# Designing a minibinder against a ribosomal L7Ae family protein

The target was a ribosomal L7Ae/L30e/S12e/Gadd45 family protein from Bacillota.

Target sequence: MNDSLLPSIGLARKAGKLILGFDAVSTACKNGTAALVLLSEDLSPKSRKEIVRIAQQYEIRWFDAPFQMGDIDRLLHKRAGILAVSDEGFVRMFLKHLPAHEKEDQTI

Starting binder sequence: SAMEELEELLERIIREAFRAAREARTEAEKRRALDGIERLIREVAEYSPALARELLSILEYFRAWEDIDVEAMAYALKRVIRAYERKAREAAQ

Modelled complex:
Amino acid sequence: MNDSLLPSIGLARKAGKLILGFDAVSTACKNGTAALVLLSEDLSPKSRKEIVRIAQQYEIRWFDAPFQMGDIDRLLHKRAGILAVSDEGFVRMFLKHLPAHEKEDQTI
Amino acid sequence: SAMEELEELLERIIREAFRAAREARTEAEKRRALDGIERLIREVAEYSPALARELLSILEYFRAWEDIDVEAMAYALKRVIRAYERKAREAAQ
Repeated sequence: MNDSLLPSIGLARKAGKLILGFDAVSTACKNGTAALVLLSEDLSPKSRKEIVRIAQQYEIRWFDAPFQMGDIDRLLHKRAGILAVSDEGFVRMFLKHLPAHEKEDQTI
Repeated sequence: SAMEELEELLERIIREAFRAAREARTEAEKRRALDGIERLIREVAEYSPALARELLSILEYFRAWEDIDVEAMAYALKRVIRAYERKAREAAQ
């Protein structure tokens, strides 16, 4: 029904803890400010492959998440398929709304 | 050298944090593990007070929770340590 993930994304944005878009998230992975990366279901395979490589290189956790770029556009008035949060409180909040993943040793 | 000692200490912190994430089951076990990790972080202050303060801030954030997420703490500590090490390597070149 309601996706608790989208409200949490909205709160992270309002708190100044949300990072949007490939370039900003890539930079945040490299400098350690990206605590968790989320990828939309409709992210192009090319963009997904590129950001996953970066997250893996800098050892940042990342998840495919149940949202579309259009959801972000409606919520935040910015179309984005690559998000990160910079705050451990929001990491905790997001993980509660994501499926549990075991043995993620080969996520490309 | 002091750099090698710091690198070994930082790797030990990461190792102990993930070990705790795998092995600590009760809140008492988790708090004892955090106490041990805190002691290692305080040794970092002899090499980099700023890094030690940042790592302690992370540890104290997680310690404040009623149900400590040790795995999340381990990832946060590793994230900061790796960023520090990359920056240090760049400065040495």

All structures and binding outcomes here were computed, and none was tested experimentally.

## Step 1: I58->M and Y75->W

Binder I58, in helix 3, had no regular partner on the target, while Y75, in helix 4, rested against target R61. With I58->M and Y75->W in place, the binder was predicted to outperform the starting design, and it became the working design.

M58 grazed target E88, and W75 kept the contact with target R61. The broader indole ring may have offered the arginine a better surface, but neither mutation was tested alone.

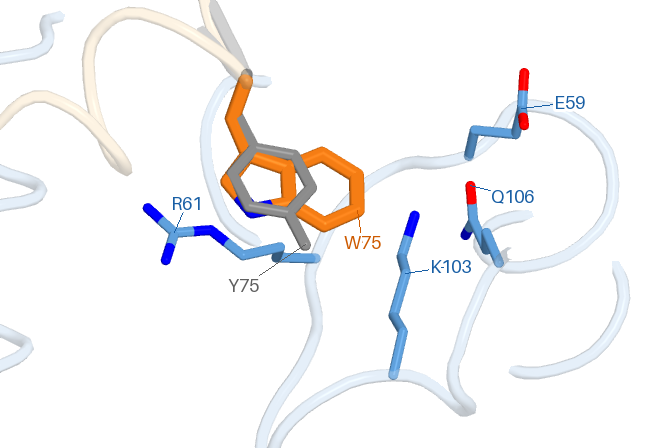
Y75->W near target E59, R61, K103 and Q106, with the old side chain gray, the new one orange and target residues blue. Each close-up shows one of several predicted models, with close polar atoms joined by dashes; the text follows the consensus of the predictions, so the two can differ.

## Step 2: F62->L and R82->A

Binder F62, in helix 3, lay against target E88, and R82, in helix 4, formed a salt bridge with target E59. The variant was predicted to bind the target far worse and was dropped.

It could not be placed reliably on the target. Losing the charge pair was a plausible cause, though losing the aromatic ring may also have mattered.

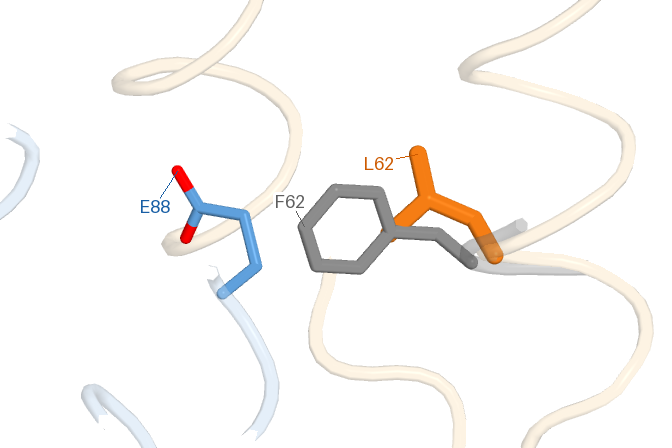
F62->L beside target E88, with the variant overlaid on the earlier design's pose.

## Step 3: D35->E and A72->I

Binder D35, in helix 2, made no lasting target contact, and A72, in helix 4, only brushed target R61 and E88. In this variant, predicted recognition of the target was greatly improved over the working design, and both mutations were kept.

E35 stayed out of the interface, whereas I72 nestled against target E88, V91, R92 and L95. The backbone of binder D67 gained a hydrogen bond to target R92, and binder Y61 stopped leaning on target E88. Isoleucine probably filled a partly hydrophobic space that alanine had left open, although a contribution from E35 could not be excluded.

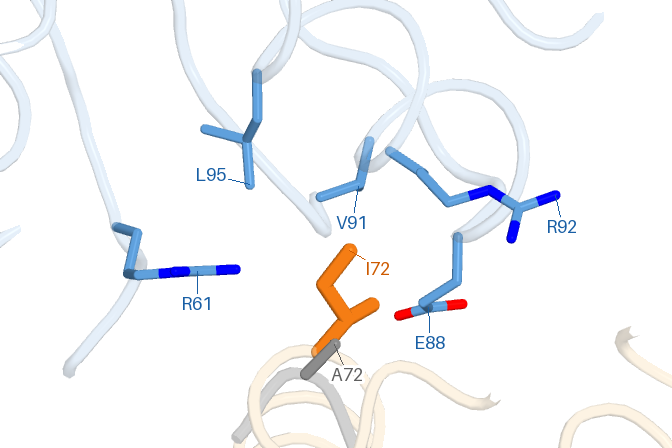
A72->I among target R61, E88, V91, R92 and L95.

## Step 4: I72->H

Binder I72 sat against target E88, V91, R92 and L95. For the I72->H variant, binding to the target was predicted to improve, and histidine entered the working design.

H72 still touched target E88, V91 and R92, and it added a hydrogen bond to that glutamate. Binder M58 and Y61 settled against target E88, and binder R82 against target E59, while the hydrogen bond from binder D67 disappeared. The compact, polar ring seemed to suit a site where a carboxylate bordered nonpolar surface.

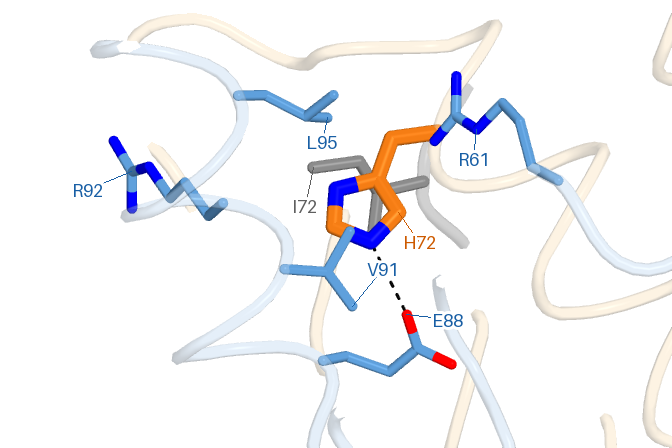
I72->H among target R61, E88, V91, R92 and L95.

## Step 5: H72->Q and R79->K

Binder H72 was hydrogen-bonded to target E88. Binder R79, also in helix 4, formed a salt bridge with that glutamate, hydrogen-bonded to the backbone of target G32 and lay against target G32, A35 and I60. With both mutations in place, the binder was predicted to underperform the working design by a wide margin, so neither was kept.

The binder shifted, and its K78 lost packing against target E59. Q72 still hydrogen-bonded to target E88, and K79 bonded to the backbone of target G32 and A34, but the salt bridge to target E88 was gone. Lysine perhaps could not span backbone and carboxylate as arginine had, though either mutation could have caused the decline.

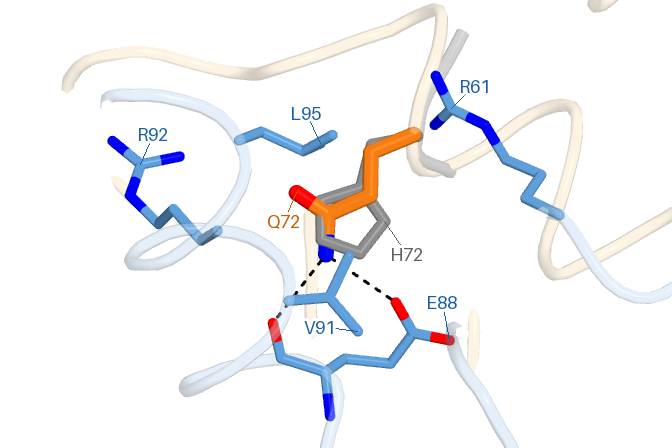
H72->Q among target R61, E88, V91, R92 and L95.

## Step 6: R86->Q

Binder R86, late in helix 4, leaned on target Y58. The R86->Q variant was predicted to bind the target about as well, and the working design stayed unchanged.

Q86 only skimmed target K30 and Y58, while binder E71 gained a salt bridge with target R61. Either the arginine contributed little, or the new pairing offset its loss.

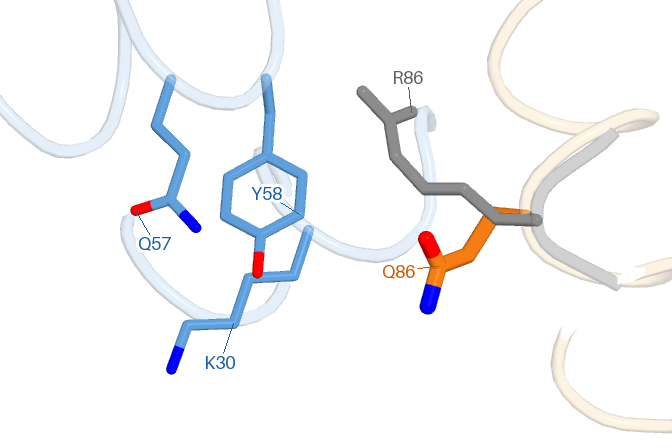
R86->Q near target K30, Q57 and Y58.

## Step 7: M58->R and Y61->T

Both of these helix 3 binder residues touched target E88, and Y61 also hydrogen-bonded to the backbone of target G89. In this variant, modelled recognition of the target was roughly equal to that of the working design, and the mutations were not adopted.

R58 scarcely reached target E88, and T61 had no consistent contact. Binder W65, in a loop, gained contacts with target E88 and G89, possibly compensating for the tyrosine.

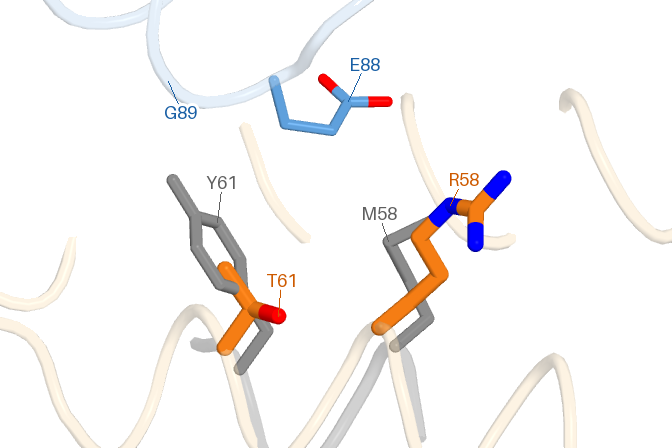
Y61->T and M58->R near target E88 and G89.

## Step 8: H72->A and W75->T

Binder H72 contacted target E88, V91 and R92, and W75 covered target R61. For this variant, predicted binding to the target deteriorated sharply, and both mutations were discarded.

No dependable bound arrangement emerged. Shrinking two nearby side chains probably removed too much contact surface, along with a hydrogen bond.

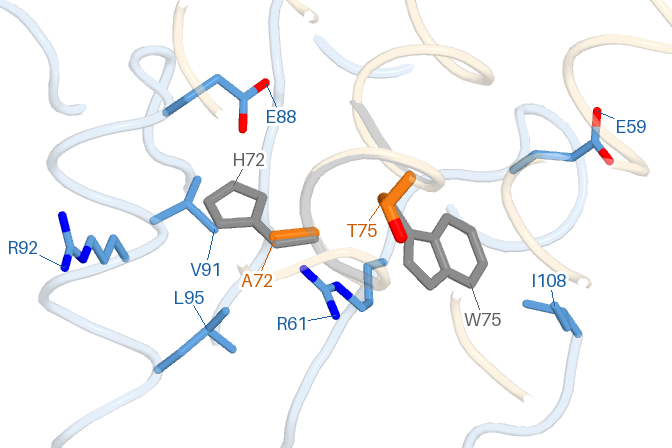
H72->A and W75->T overlaid on the earlier design's pose, near target residues including R61, E88, V91 and R92.

## Step 9: F62->M and R86->Y

By now binder F62 only grazed target E88, while R86 rested on target Y58. With F62->M and R86->Y in place, the binder was expected to underperform the working design, and it was set aside.

M62 had no stable target contact, Y86 lay against target K30 and Y58, and binder W65 gained contact with target E88. These contacts did not readily explain the decline.

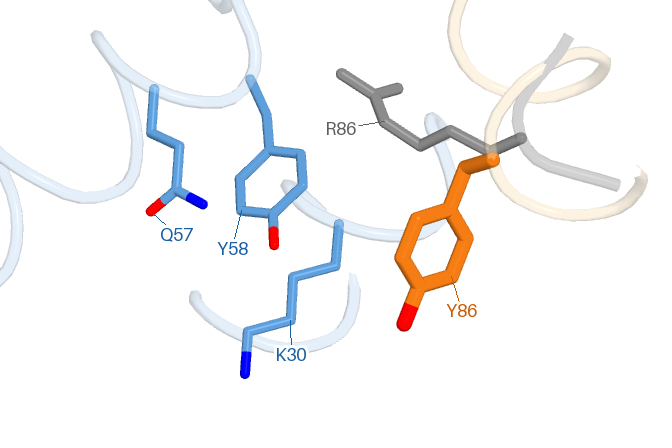
R86->Y near target K30, Q57 and Y58.

## Step 10: R22->P and F62->A

Binder R22, in helix 1, lightly touched target I108, as F62 did target E88. The variant was predicted to bind the target much worse and was not retained.

Neither new residue held a target contact, but so little contact was lost that the cause may have lain within the binder. Proline disrupts helical hydrogen bonding, and replacing phenylalanine with alanine can loosen a fold.

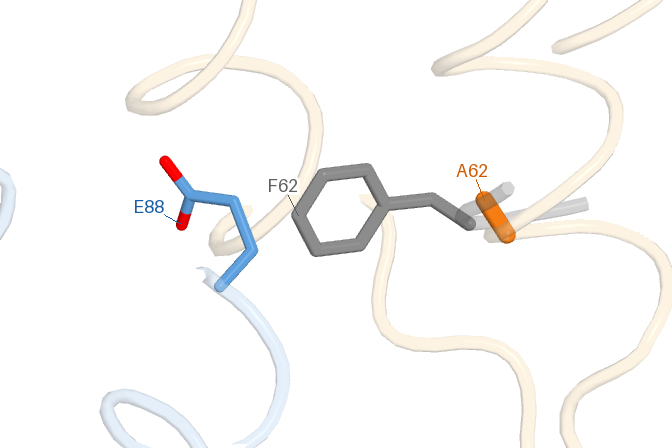
F62->A beside target E88.

## Step 11: H72->S

Binder H72 combined a hydrogen bond to target E88 with packing against target E88, V91 and R92. In the H72->S variant, computed recognition of the target was poorer than in the working design, so histidine stayed.

S72 exchanged those contacts for a hydrogen bond to target R61. Serine was apparently too small to fill the site, and polarity alone did not compensate.

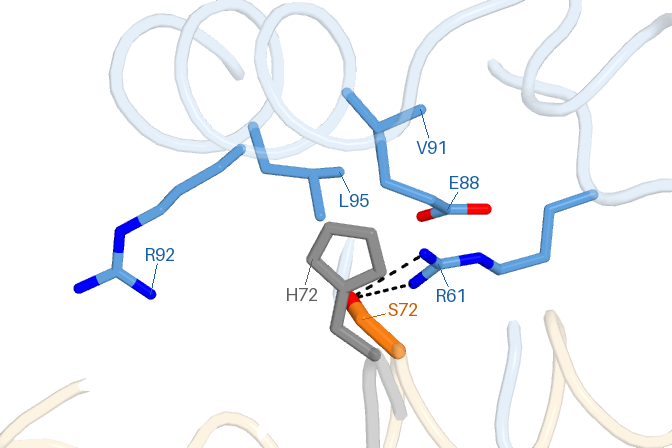
H72->S among target R61, E88, V91, R92 and L95.

## Step 12: F18->D and R86->W

Binder F18, in helix 1, had no persistent target contact, and R86 touched target Y58. For this variant, binding to the target was predicted to deteriorate, and the working design stood.

D18 also lacked a target partner, and W86 lay against target K30 and N31 instead of Y58. Binder E71 paired with target R61 and binder W75 reached target Q106, but binder R82 lost packing against target E59. The rearrangement may have been costly, or the new charge at position 18 may have unsettled the binder's fold.

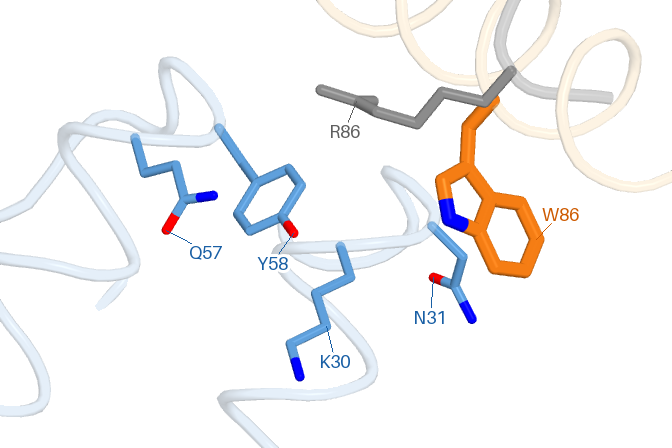
R86->W near target K30, N31, Q57 and Y58.

## Step 13: A83->S

Binder A83, in helix 4, made glancing contact with target N31 and G32. With A83->S in place, the binder roughly matched the working design in the predictions, and alanine was retained.

S83 merely brushed target N31, so its hydroxyl seemed to add little. Contacts from binder E71 to target R61 and binder W75 to target Q106 appeared again, without evident benefit.

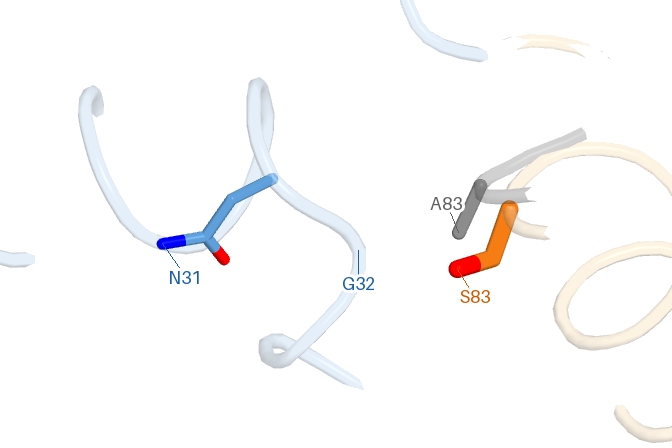
A83->S beside target N31 and G32.

## Step 14: F18->Y and R79->E

Binder F18 lay outside the interface, whereas R79 engaged target G32, A35, I60 and E88. The variant was computed to bind the target far worse and was rejected.

Its position on the target was uncertain. Glutamate at 79 could not donate the hydrogen bond to target G32 and would be expected to repel target E88. The charge reversal was thus the likelier cause, though it was not tested alone.

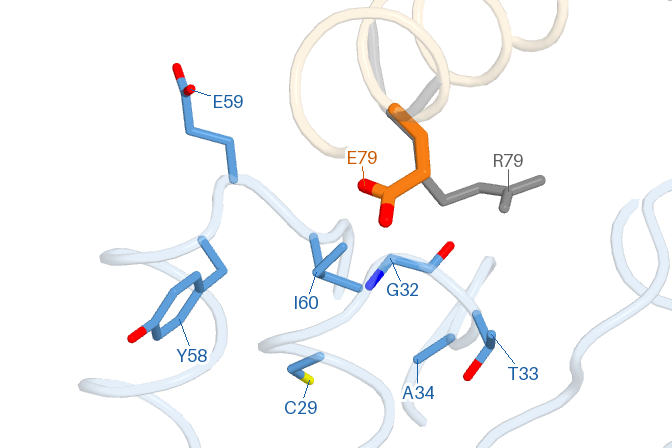
R79->E overlaid on the earlier design's pose, near target residues including G32, A34, E59 and I60.

## Step 15: F62->Y and H72->F

Binder F62 just reached target E88, while H72 hydrogen-bonded to it and touched target V91 and R92. In this variant, predicted recognition of the target was far poorer than in the working design, and neither mutation went forward.

No convincing complex was obtained. Phenylalanine may have been too bulky at 72 and could not hydrogen-bond to target E88, but the added hydroxyl at 62 might also have interfered.

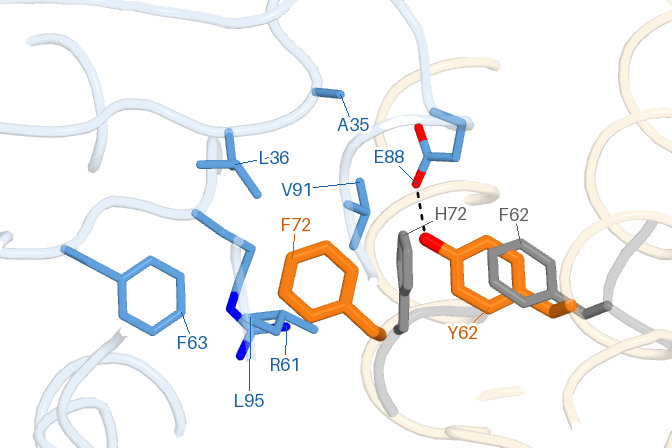
H72->F and F62->Y with target residues including R61, E88, V91 and L95.

## Step 16: H72->K

The ring of binder H72 lay against target E88, V91 and R92. For the H72->K variant, modelled binding to the target deteriorated greatly, and histidine again remained.

The variant had no trustworthy placement. Although lysine might have paired with target E88, its long, charged side chain probably suited neither the nonpolar surface nor nearby target R61 and R92.

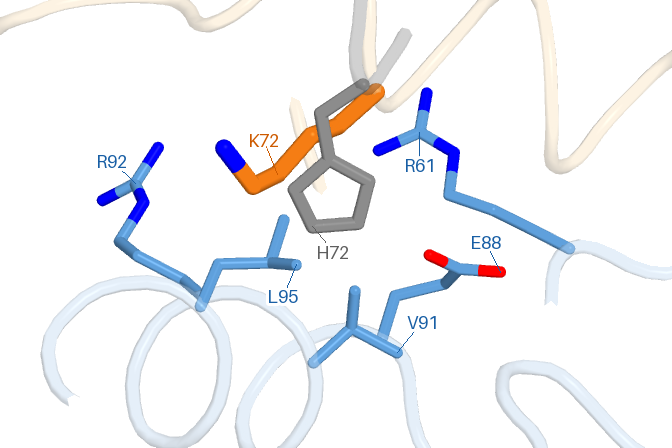
H72->K with target R61, E88, V91, R92 and L95.

## Step 17: Y61->K and K78->Q

Binder Y61 touched target E88 and hydrogen-bonded to the backbone of target G89. Binder K78, in helix 4, lay against target E59 and formed a salt bridge with it. With both mutations in place, the binder was predicted to outperform the working design, and both were kept.

K61 only grazed target E88, and Q78 stayed against target E59 without the salt bridge. Binder W65 gained contacts with target E88 and G89, and binder E71 with target R61. These may have helped, but similar gains had brought no improvement in steps 6 and 7, so the reason remained unclear.

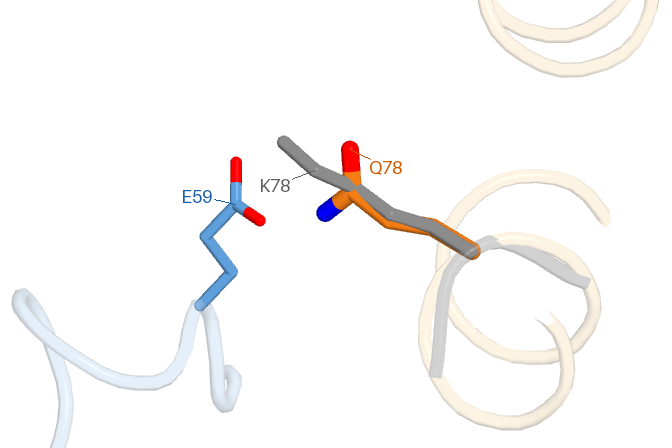
K78->Q beside target E59.

## The final design

The best design came from step 17 and carried D35->E, I58->M, Y61->K, A72->H, Y75->W and K78->Q. It was predicted to bind far better than the start, with a confidently modelled interface.

Final binder sequence: SAMEELEELLERIIREAFRAAREARTEAEKRRALEGIERLIREVAEYSPALARELLSMLEKFRAWEDIDVEHMAWALQRVIRAYERKAREAAQ

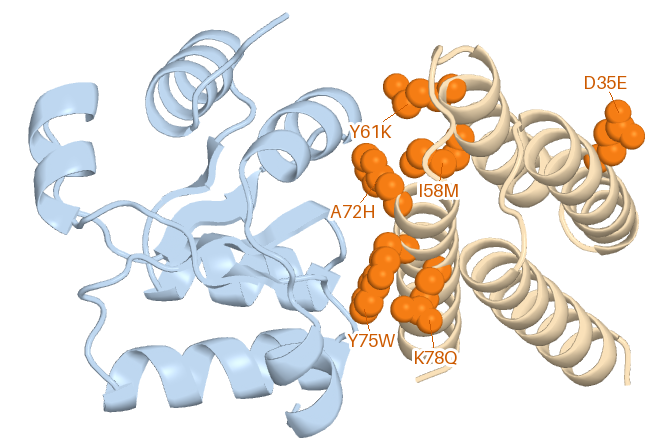
The final complex, with the target pale blue, the binder pale orange and side chains that differ from the start as orange spheres.

## What the predictions favored

Binder helix 4 carried most of the interface. At position 72, the predictions favored a medium-sized side chain against target E88, V91, R92 and L95: isoleucine served well, and histidine, with its hydrogen bond, served better. At 79 they favored arginine, which linked the backbone of target G32 to target E88, although it was only ever replaced alongside another mutation.

Around these positions, the best design placed binder W75 and E71 against target R61, binder Q78 and R82 against target E59, and binder W65 over target E88, G89 and R92. Binder positions 58, 61, 83 and 86 tolerated some polar replacements.

The predictions argued against serine or lysine at binder position 72. With less certainty, because the mutations came in pairs, they also disfavored phenylalanine at 72, replacing R79 or F62, shrinking W75 or R82, aromatic residues at 86, and putting proline at 22 or aspartate at 18 in helix 1.